The target is 5-formyltetrahydrofolate cyclo-ligase from Bacillota: MDKKVMRKEMLENRSKLTKKEIREKSNKIKEKLMRLEKFKEAQVIFSFISFGDEVDTHEIIKESLKLGKRVGVPVTIPEGRKLLVSELYDFDKELELGYYDILAPKEEYIREIHPKEIDVVLVPGVVFTPAGYRIGYGGGYYDRFFSKNKDIYKIGLCFDMQIADEIPIDLYDIPVDIIITEDRIIDCSKENY

The starting design is a minibinder of 63 residues: SLKRFVELAEEMARNGLDPEEKKEAKEIQKKLSDAEMNAVIMHIRKFIEENGLSEEVLDFILE

Folding the sequences together gives this model.
Amino acid sequence: MDKKVMRKEMLENRSKLTKKEIREKSNKIKEKLMRLEKFKEAQVIFSFISFGDEVDTHEIIKESLKLGKRVGVPVTIPEGRKLLVSELYDFDKELELGYYDILAPKEEYIREIHPKEIDVVLVPGVVFTPAGYRIGYGGGYYDRFFSKNKDIYKIGLCFDMQIADEIPIDLYDIPVDIIITEDRIIDCSKENY
Amino acid sequence: SLKRFVELAEEMARNGLDPEEKKEAKEIQKKLSDAEMNAVIMHIRKFIEENGLSEEVLDFILE
């Protein structure tokens, strides 16, 4: 099936989730993430800032900061489709609402974290497979980031409905290491053996 | 920018775009972040529903 068709269909289906459903499912994902040994051990995490009907990362970020973890969030640099990882100290103080209420760091609080410092990345997506491959939003930012930073531990966060048996895979696509849904934790390395 | 892309998407949904406007839209789209793309898709889905418009604009946005 064409990636464009799968992306459109999944985004349509995800849009039917109510705010209550998103909150409840996201809380279950957060609970599983916080108990995961690899995440508990991580001192520096890189997390997306969720928007709309995505798995809600706002409380994940806030709780991680309370636990003393360093948290980076993405700043997009369109030239070269690059993600700058910017360290966040305070979710409420240092983020601002932009157009369409998209949260991003205020310019005065941009503090680059070098990717080599990152222990774990929390990865968004539209469709994931049990083997850890994903269809993103089409910009290629995370694919480019992973191609340059292959060793960082990758945790996909999605709702269980976003799991598909198969997607088109290119030879050099880099899968995530695990996926957490509201229903389960999928060890993607076991799916590849 | 994001605001300009949304204007072009709404115009496409209502009236279509000429080739130069389509080219402009695709050039802007290449620069959008994941969050921006997600926000655009959510906004345009609501826009077409509220105005009784076709989903063809979503096909254009999603490639």
């Amino acid at each position: 099936m064409d990636k464009k068709v799968m992306r459109k269909e999944m985004l349509e289906n995800r849009s039917k989730l109510t705010k209550k459903e998103i909150r409840e499912k996201s809380n279950k994902i957060k609970e599983k993430l916080m108990r995961l040994e690899k995440f508990k051990e991580a001192q520096v995490i890189f997390s997306f800032i969720s928007f709309g009907d995505e798995v809600d990362t706002h409380e994940i970020i806030k709780e991680s900061l309370k636990l003393g973890k360093r948290v980076g969030v993405p700043v997009t640099i369109p030239e070269g489709r690059k993600l700058l990882v910017s360290e966040l100290y305070d979710f409420d103080k240092e983020l601002e609402l932009g157009y369409y209420d998209i949260l991003a760091p205020k310019e005065e609080y941009i503090r680059e974290i070098h990717p080599k410092e990152i222990d774990v990345v929390l990865v968004p997506g539209v469709v994931f497979t049990p083997a850890g491959y994903r269809i993103g939003y089409g910009g290629g930012y995370y694919d480019r980031f992973f191609s340059k930073n292959k060793d960082i531990y990758k945790i996909g966060l999605c709702f269980d409905m976003q799991i598909a048996d198969e997607i088109p895979i290119d030879l050099y696509d880099i899968p995530v290491d695990i996926i957490i849904t509201e229903d389960r934790i999928i060890d993607c390395s076991k799916e590849n053996y | 920018s994001l605001k300009r892309f949304v204007e072009l998407a709404e115009e496409m949904a209502r009236n279509g775009l000429d080739p130069e406007e389509k080219k402009e839209a695709k050039e802007i789209q290449k620069k959008l972040s994941d969050a921006e793309m997600n926000a655009v898709i959510m906004h345009i889905r609501k826009f077409i529903e509220e105005n009784g418009l076709s989903e063809e604009v979503l096909d254009f946005i999603l490639e």

The site on the target combines a helical stretch (K4, R7, K8, L11, E12) with a largely aromatic surface (F51, Y99, Y100, I102, Y137, Y141). The binder's third helix lies across the aromatic surface, assisted by the first and second, while the fourth meets the helical stretch.

None of these binders has been made or assayed; all structures and outcomes are computed. Each design edits the running best, and its edits are carried forward only where stated.

## Design 1: A39L

Binder A39, in the third helix, rests against target F51, Y100 and I102. The predicted effect of A39L on binding is strongly unfavorable. Leucine keeps the same neighbors, but binder H43 loses target Y100, suggesting that the extra bulk pushes the surfaces apart.

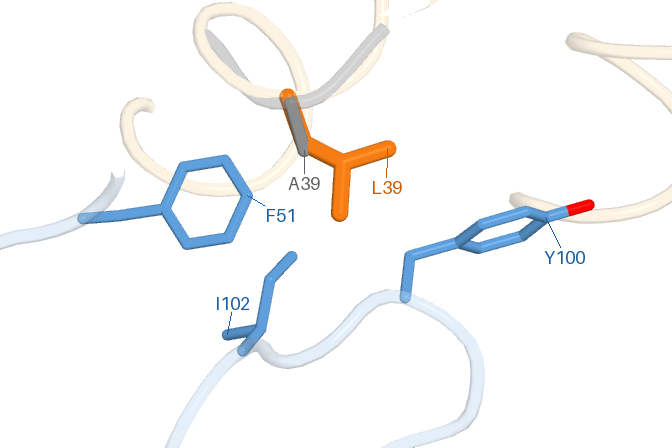
A39L, with the old side chain in gray, the new in orange, and target F51, Y100 and I102 in blue. Dashes in these pictures mark polar contacts in a single prediction; only those that persist from model to model count as bonds in the text.

## Design 2: K3L, K31M, S33G

Binder K3 touches target Y99, K31 meets P78 and forms a backbone hydrogen bond to Y141, and loop residue S33 lies against T76. Predicted binding by this variant surpasses that of the running best, and all three edits are carried forward. L3 and M31 retain the old contacts, while G33 only grazes T76 and Y141. Binder D34 gains target Y142, and binder K30 meets target R81 despite their like charges. Leucine may suit the Y99 ring better than lysine, but no edit is isolated.

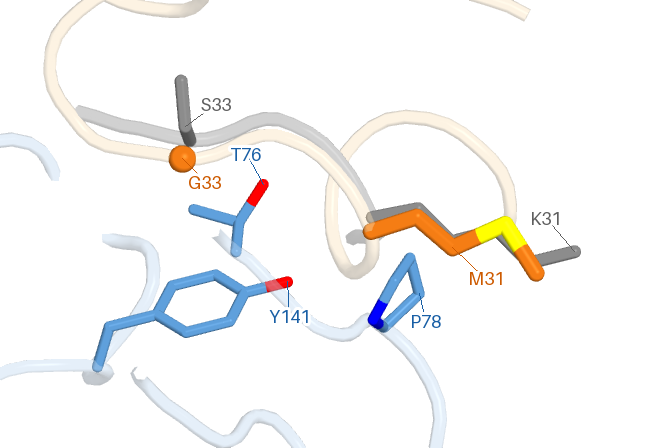
K31M and S33G with target T76, P78 and Y141.

## Design 3: M31Y, D34L, M42T

Binder M31 contacts target P78 and Y141, D34 sits against Y137 and Y142, and M42 covers F51 and G52. Predicted affinity after these edits is sharply reduced. The binder cannot be placed reliably, so contacts offer no explanation.

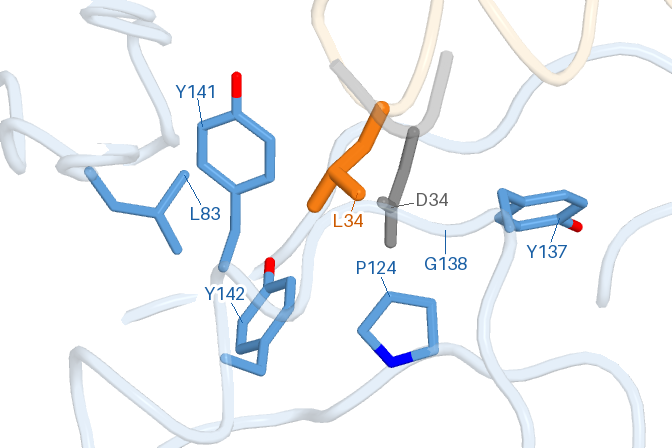
D34L with target P124, Y137, Y141 and Y142.

## Design 4: L62D

Binder L62, in the fourth helix, lies against target R7 and K8, with a backbone hydrogen bond to R7. With L62D, affinity is expected to decrease. Aspartate touches K4 and forms a salt bridge with R7, but gives up the original packing and hydrogen bond. Charge pairing apparently does not repay that loss.

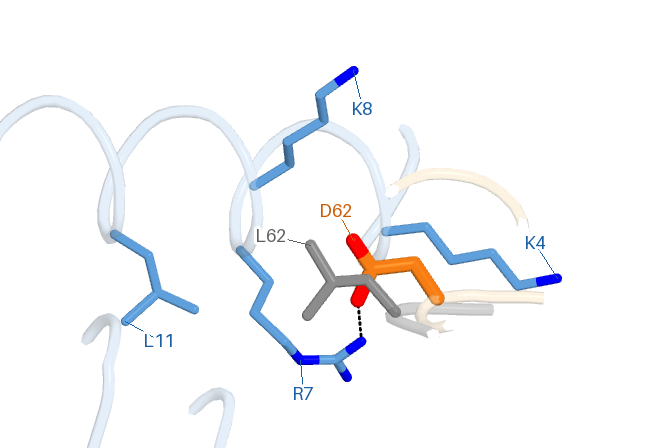
L62D with target K4, R7, K8 and L11.

## Design 5: L62Q

Neutral glutamine now replaces the same leucine beside target R7 and K8. In the model, this mutant looks like a step backward. Q62 preserves the backbone hydrogen bond and the K8 contact but no longer packs against R7, which may account for the decline.

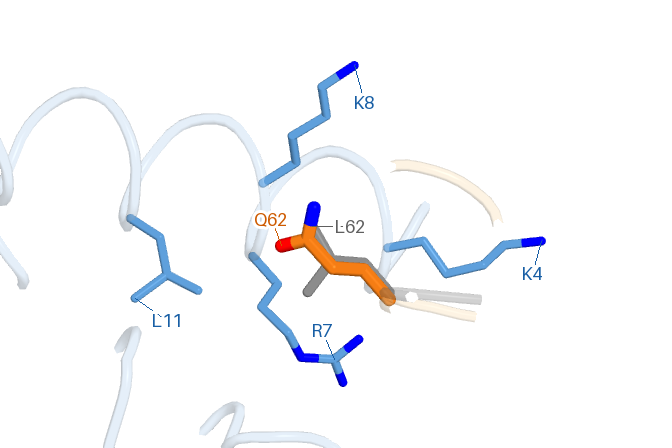
L62Q with target K4, R7, K8 and L11.

## Design 6: N38W, D59L, L62F

Binder N38 touches target F51 and Y137, hydrogen bonding to the F51 backbone and to Y137. Binder D59 forms a salt bridge with K8, and L62 meets R7 and K8. These edits are predicted to impair binding. W38 additionally reaches L11, D53 and E54, and F62 adds K4 and L11, while L59 merely touches K8. The lost salt bridge or crowding by the rings could outweigh the wider contact.

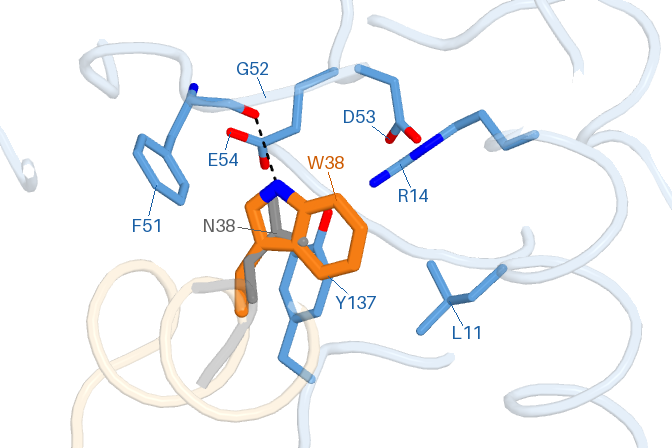
N38W with target L11, F51, D53, E54 and Y137.

## Design 7: D34M

Binder D34 opens the third helix, against target Y137 and Y142. The computed effect of D34M is strongly unfavorable. Methionine keeps both tyrosines and adds P124, so lost contacts are not the explanation. Aspartate often stabilizes the start of a helix, and may do so here.

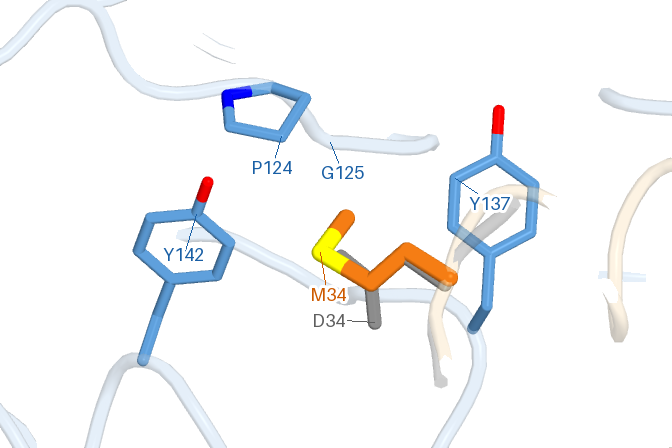
D34M with target P124, G125, Y137 and Y142.

## Design 8: D34V

Compact, branched valine replaces the same aspartate beside target Y137 and Y142. Predicted binding trails far behind that of the running best. Both contacts again persist. Since long and short hydrophobic side chains fare alike, the position probably depends on aspartate's charge or polarity.

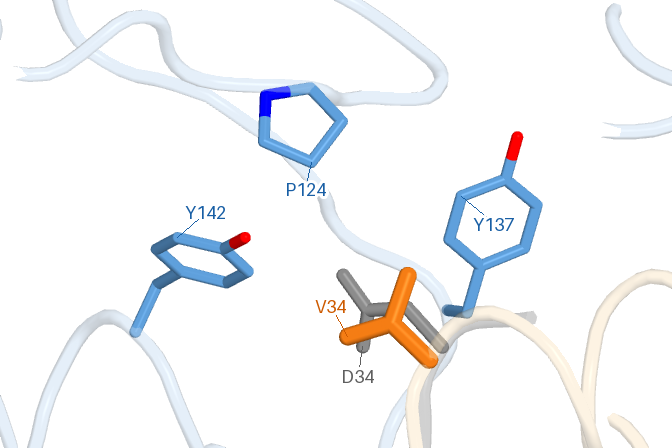
D34V with target P124, Y137 and Y142.

## Design 9: A39L

A39L recurs on the newer running best, where the alanine still faces target F51, Y100 and I102. Modelled affinity is greatly reduced. Leucine retains these neighbors, but this time binder L2 loses target Y100. The repeated disturbance around Y100 suggests there is little spare room.

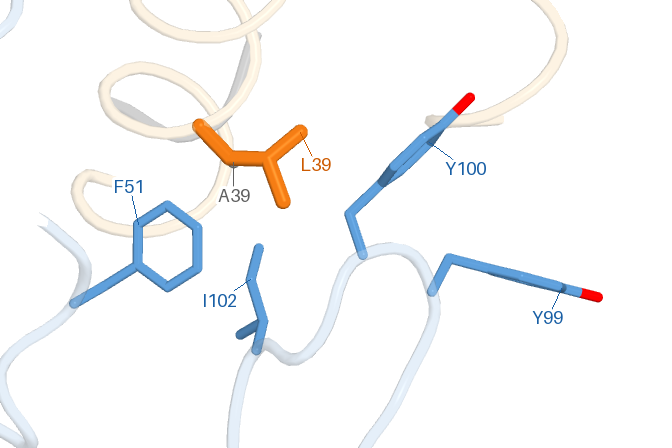
A39L with target F51, Y99, Y100 and I102.

## Design 10: L62H

Histidine replaces binder L62 alongside target R7 and K8. Affinity is expected to increase, and L62H joins the running best. H62 keeps the packing and the backbone hydrogen bond to R7 while also reaching K4. Its flat, polar ring plausibly fits along these long basic side chains, maintaining the R7 packing that aspartate and glutamine lose.

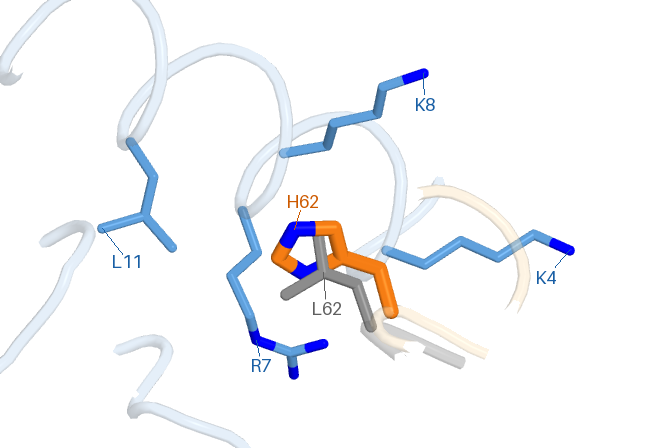
L62H with target K4, R7, K8 and L11.

## Design 11: L2M, M31E, D34T

Binder L2, in the first helix, touches target Y100, while M31 meets P78 and Y141, and D34 meets Y137 and Y142. Computationally, this mutant looks like a large step backward. No reliable bound arrangement emerges. Removing D34 is a plausible cause, given the single edits there, although the others may contribute.

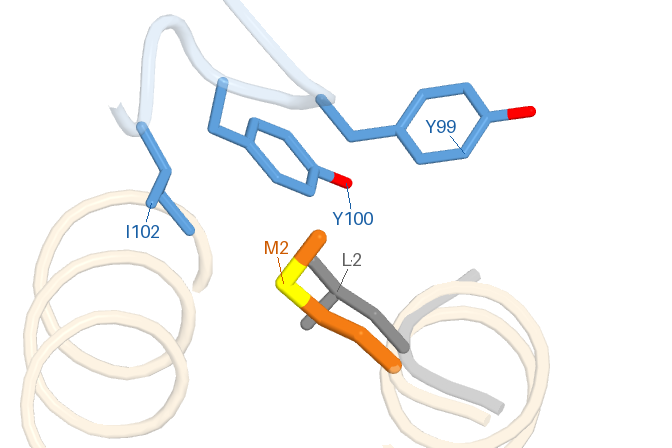
L2M with target Y99, Y100 and I102.

## Design 12: G33Q, M37I, L58E

These binder residues only brush the target: G33 at T76 and Y141, M37 at Y137, and L58 at K8. The edits are predicted to impair binding severely. The binder's placement becomes uncertain, leaving no contacts to interpret. A branched residue in one helix and a new charge in another might disturb its own fold.

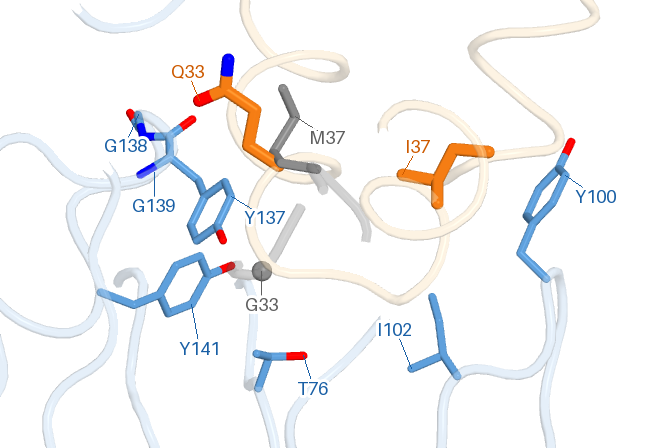
G33Q and M37I, laid onto the earlier design's pose, with target T76, Y137 and Y141.

## Design 13: E36K

Binder E36, in the third helix, leans on target I102. The predicted effect of reversing its charge is unfavorable. Lysine still touches I102, so packing does not explain the result; a less suitable charge balance is one possibility.

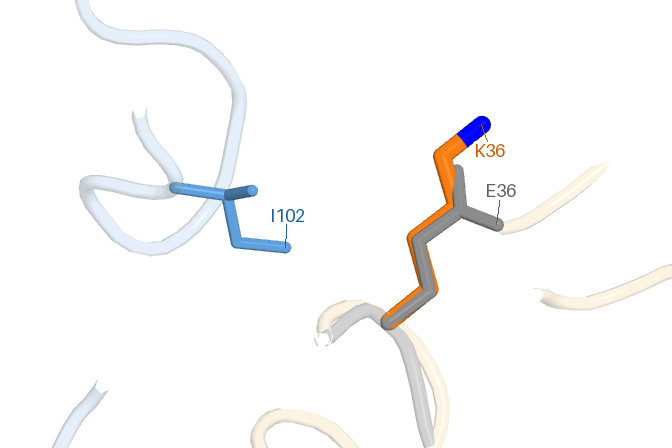
E36K with target I102.

## Design 14: N38S

Binder N38 lies against target F51 and Y137 and hydrogen bonds to the F51 backbone. Modelled binding by the N38S variant trails that of the running best. Serine retains only Y137, which binder M37 now also presses against. The new side chain is probably too short to reach F51.

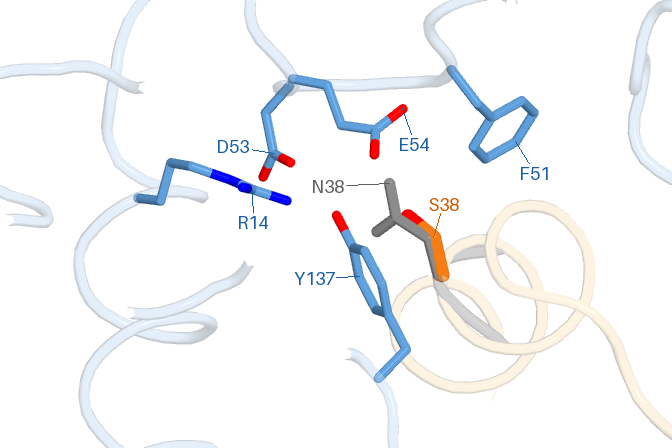
N38S with target F51, E54 and Y137.

## Design 15: L3G, G33W, D34L

Binder L3 contacts target Y99, G33 skims T76 and Y141, and D34 adjoins Y137 and Y142. Computed affinity after these edits is much reduced. The model yields no dependable complex. Losing the aspartate, stripping the side chain facing Y99 and crowding the loop could each contribute.

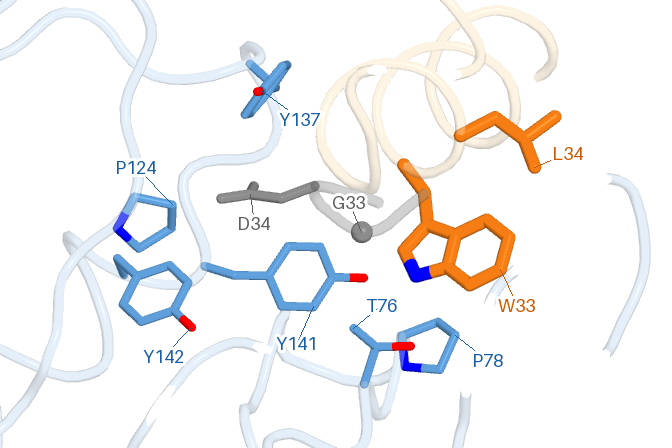
D34L and G33W, laid onto the earlier design's pose, with target T76, Y137, Y141 and Y142.

## Design 16: M31K, G33S, E55D

Binder M31, at target P78 and Y141, and G33, near T76, revert to their starting identities. Binder E55, salt bridged to K8 and close to the like charge of E12, is shortened. Affinity is expected to stay about the same, and the running best stands. K31 keeps the contacts, S33 regains T76 and D55 preserves the salt bridge, while binder D34 loses target Y142. This hints that K3L matters most in design 2, although E55D could mask a cost of the reversions.

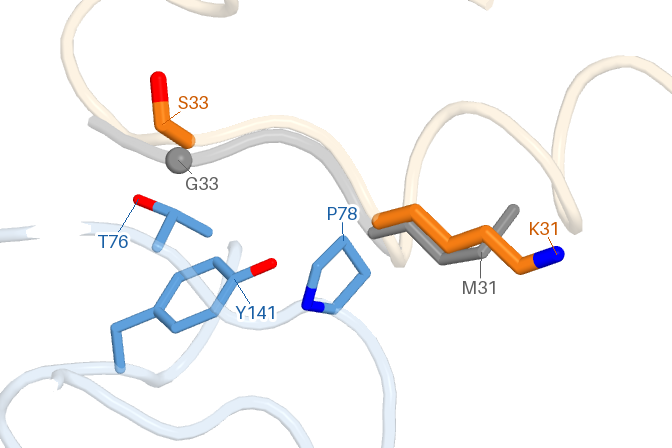
M31K and G33S with target T76, P78 and Y141.

## Design 17: K30F, L32Y, R45S

Binder K30 touches target R81 and forms a backbone hydrogen bond to it. Binder L32 lightly contacts G139 and Y141, as R45 does L11, E12 and S15. In the prediction, this mutant looks like a major setback. F30 stays against R81 but shifts its backbone bond to Y141, Y32 remains marginal, and S45 makes no stable contact. Binder L2 and A39 both lose target Y100, suggesting a wider displacement.

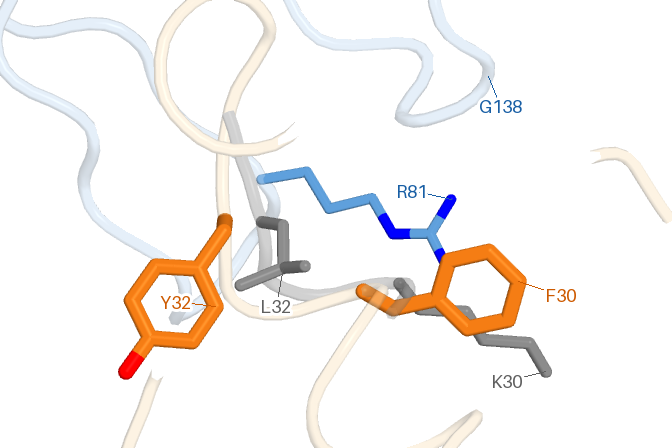
K30F and L32Y with target R81 and G138.

## Design 18: N38L

Leucine replaces the similarly sized binder N38, which touches target F51 and Y137 and hydrogen bonds to the F51 backbone. N38L is predicted to improve binding and is carried forward. Leucine gives up the hydrogen bond, keeps both aromatic neighbors and adds target E54. Together with the serine result, this suggests that filling the space matters more than the bond.

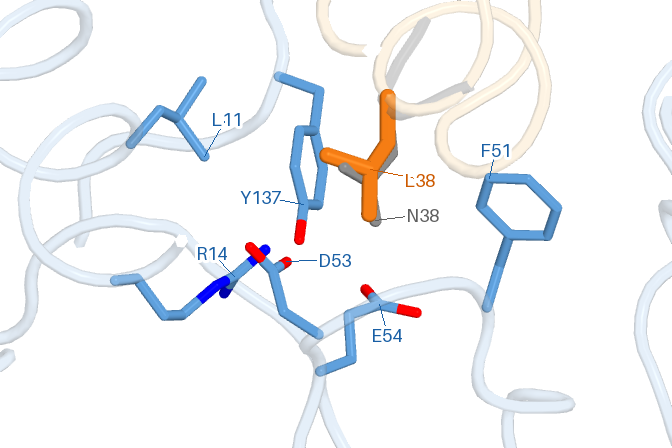
N38L with target F51, E54 and Y137.

## The final design

Design 18 is the best overall, carrying K3L, K31M, S33G, N38L and L62H, and is predicted to bind far better than the start: SLLRFVELAEEMARNGLDPEEKKEAKEIQKMLGDAEMLAVIMHIRKFIEENGLSEEVLDFIHE

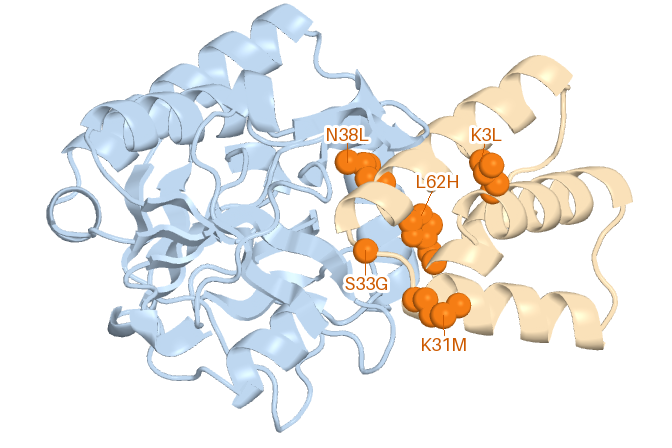
The final complex, with the target in pale blue, the binder in pale orange and side chains that differ from the start as orange spheres.

The predictions favor a third helix fitted closely to the target's aromatic surface: aspartate at binder position 34 beside Y137 and Y142, a medium hydrophobic residue such as leucine at 38 against F51 and Y137, and small alanine at 39 against F51, Y100 and I102. Glutamate is preferred to lysine at 36. In the best model, binder L2, L3, V6 and H43 cover target Y99 and Y100, and binder M42 covers F51, although their individual contributions are unresolved.

At the target's basic helical stretch, the predictions favor histidine at binder position 62, lying along K4, R7 and K8, with acidic residues at 55 and 59 remaining paired with K8. They disfavor hydrophobic replacements at 34, extra bulk at 39, shortening to serine at 38, and aspartate or glutamine at 62.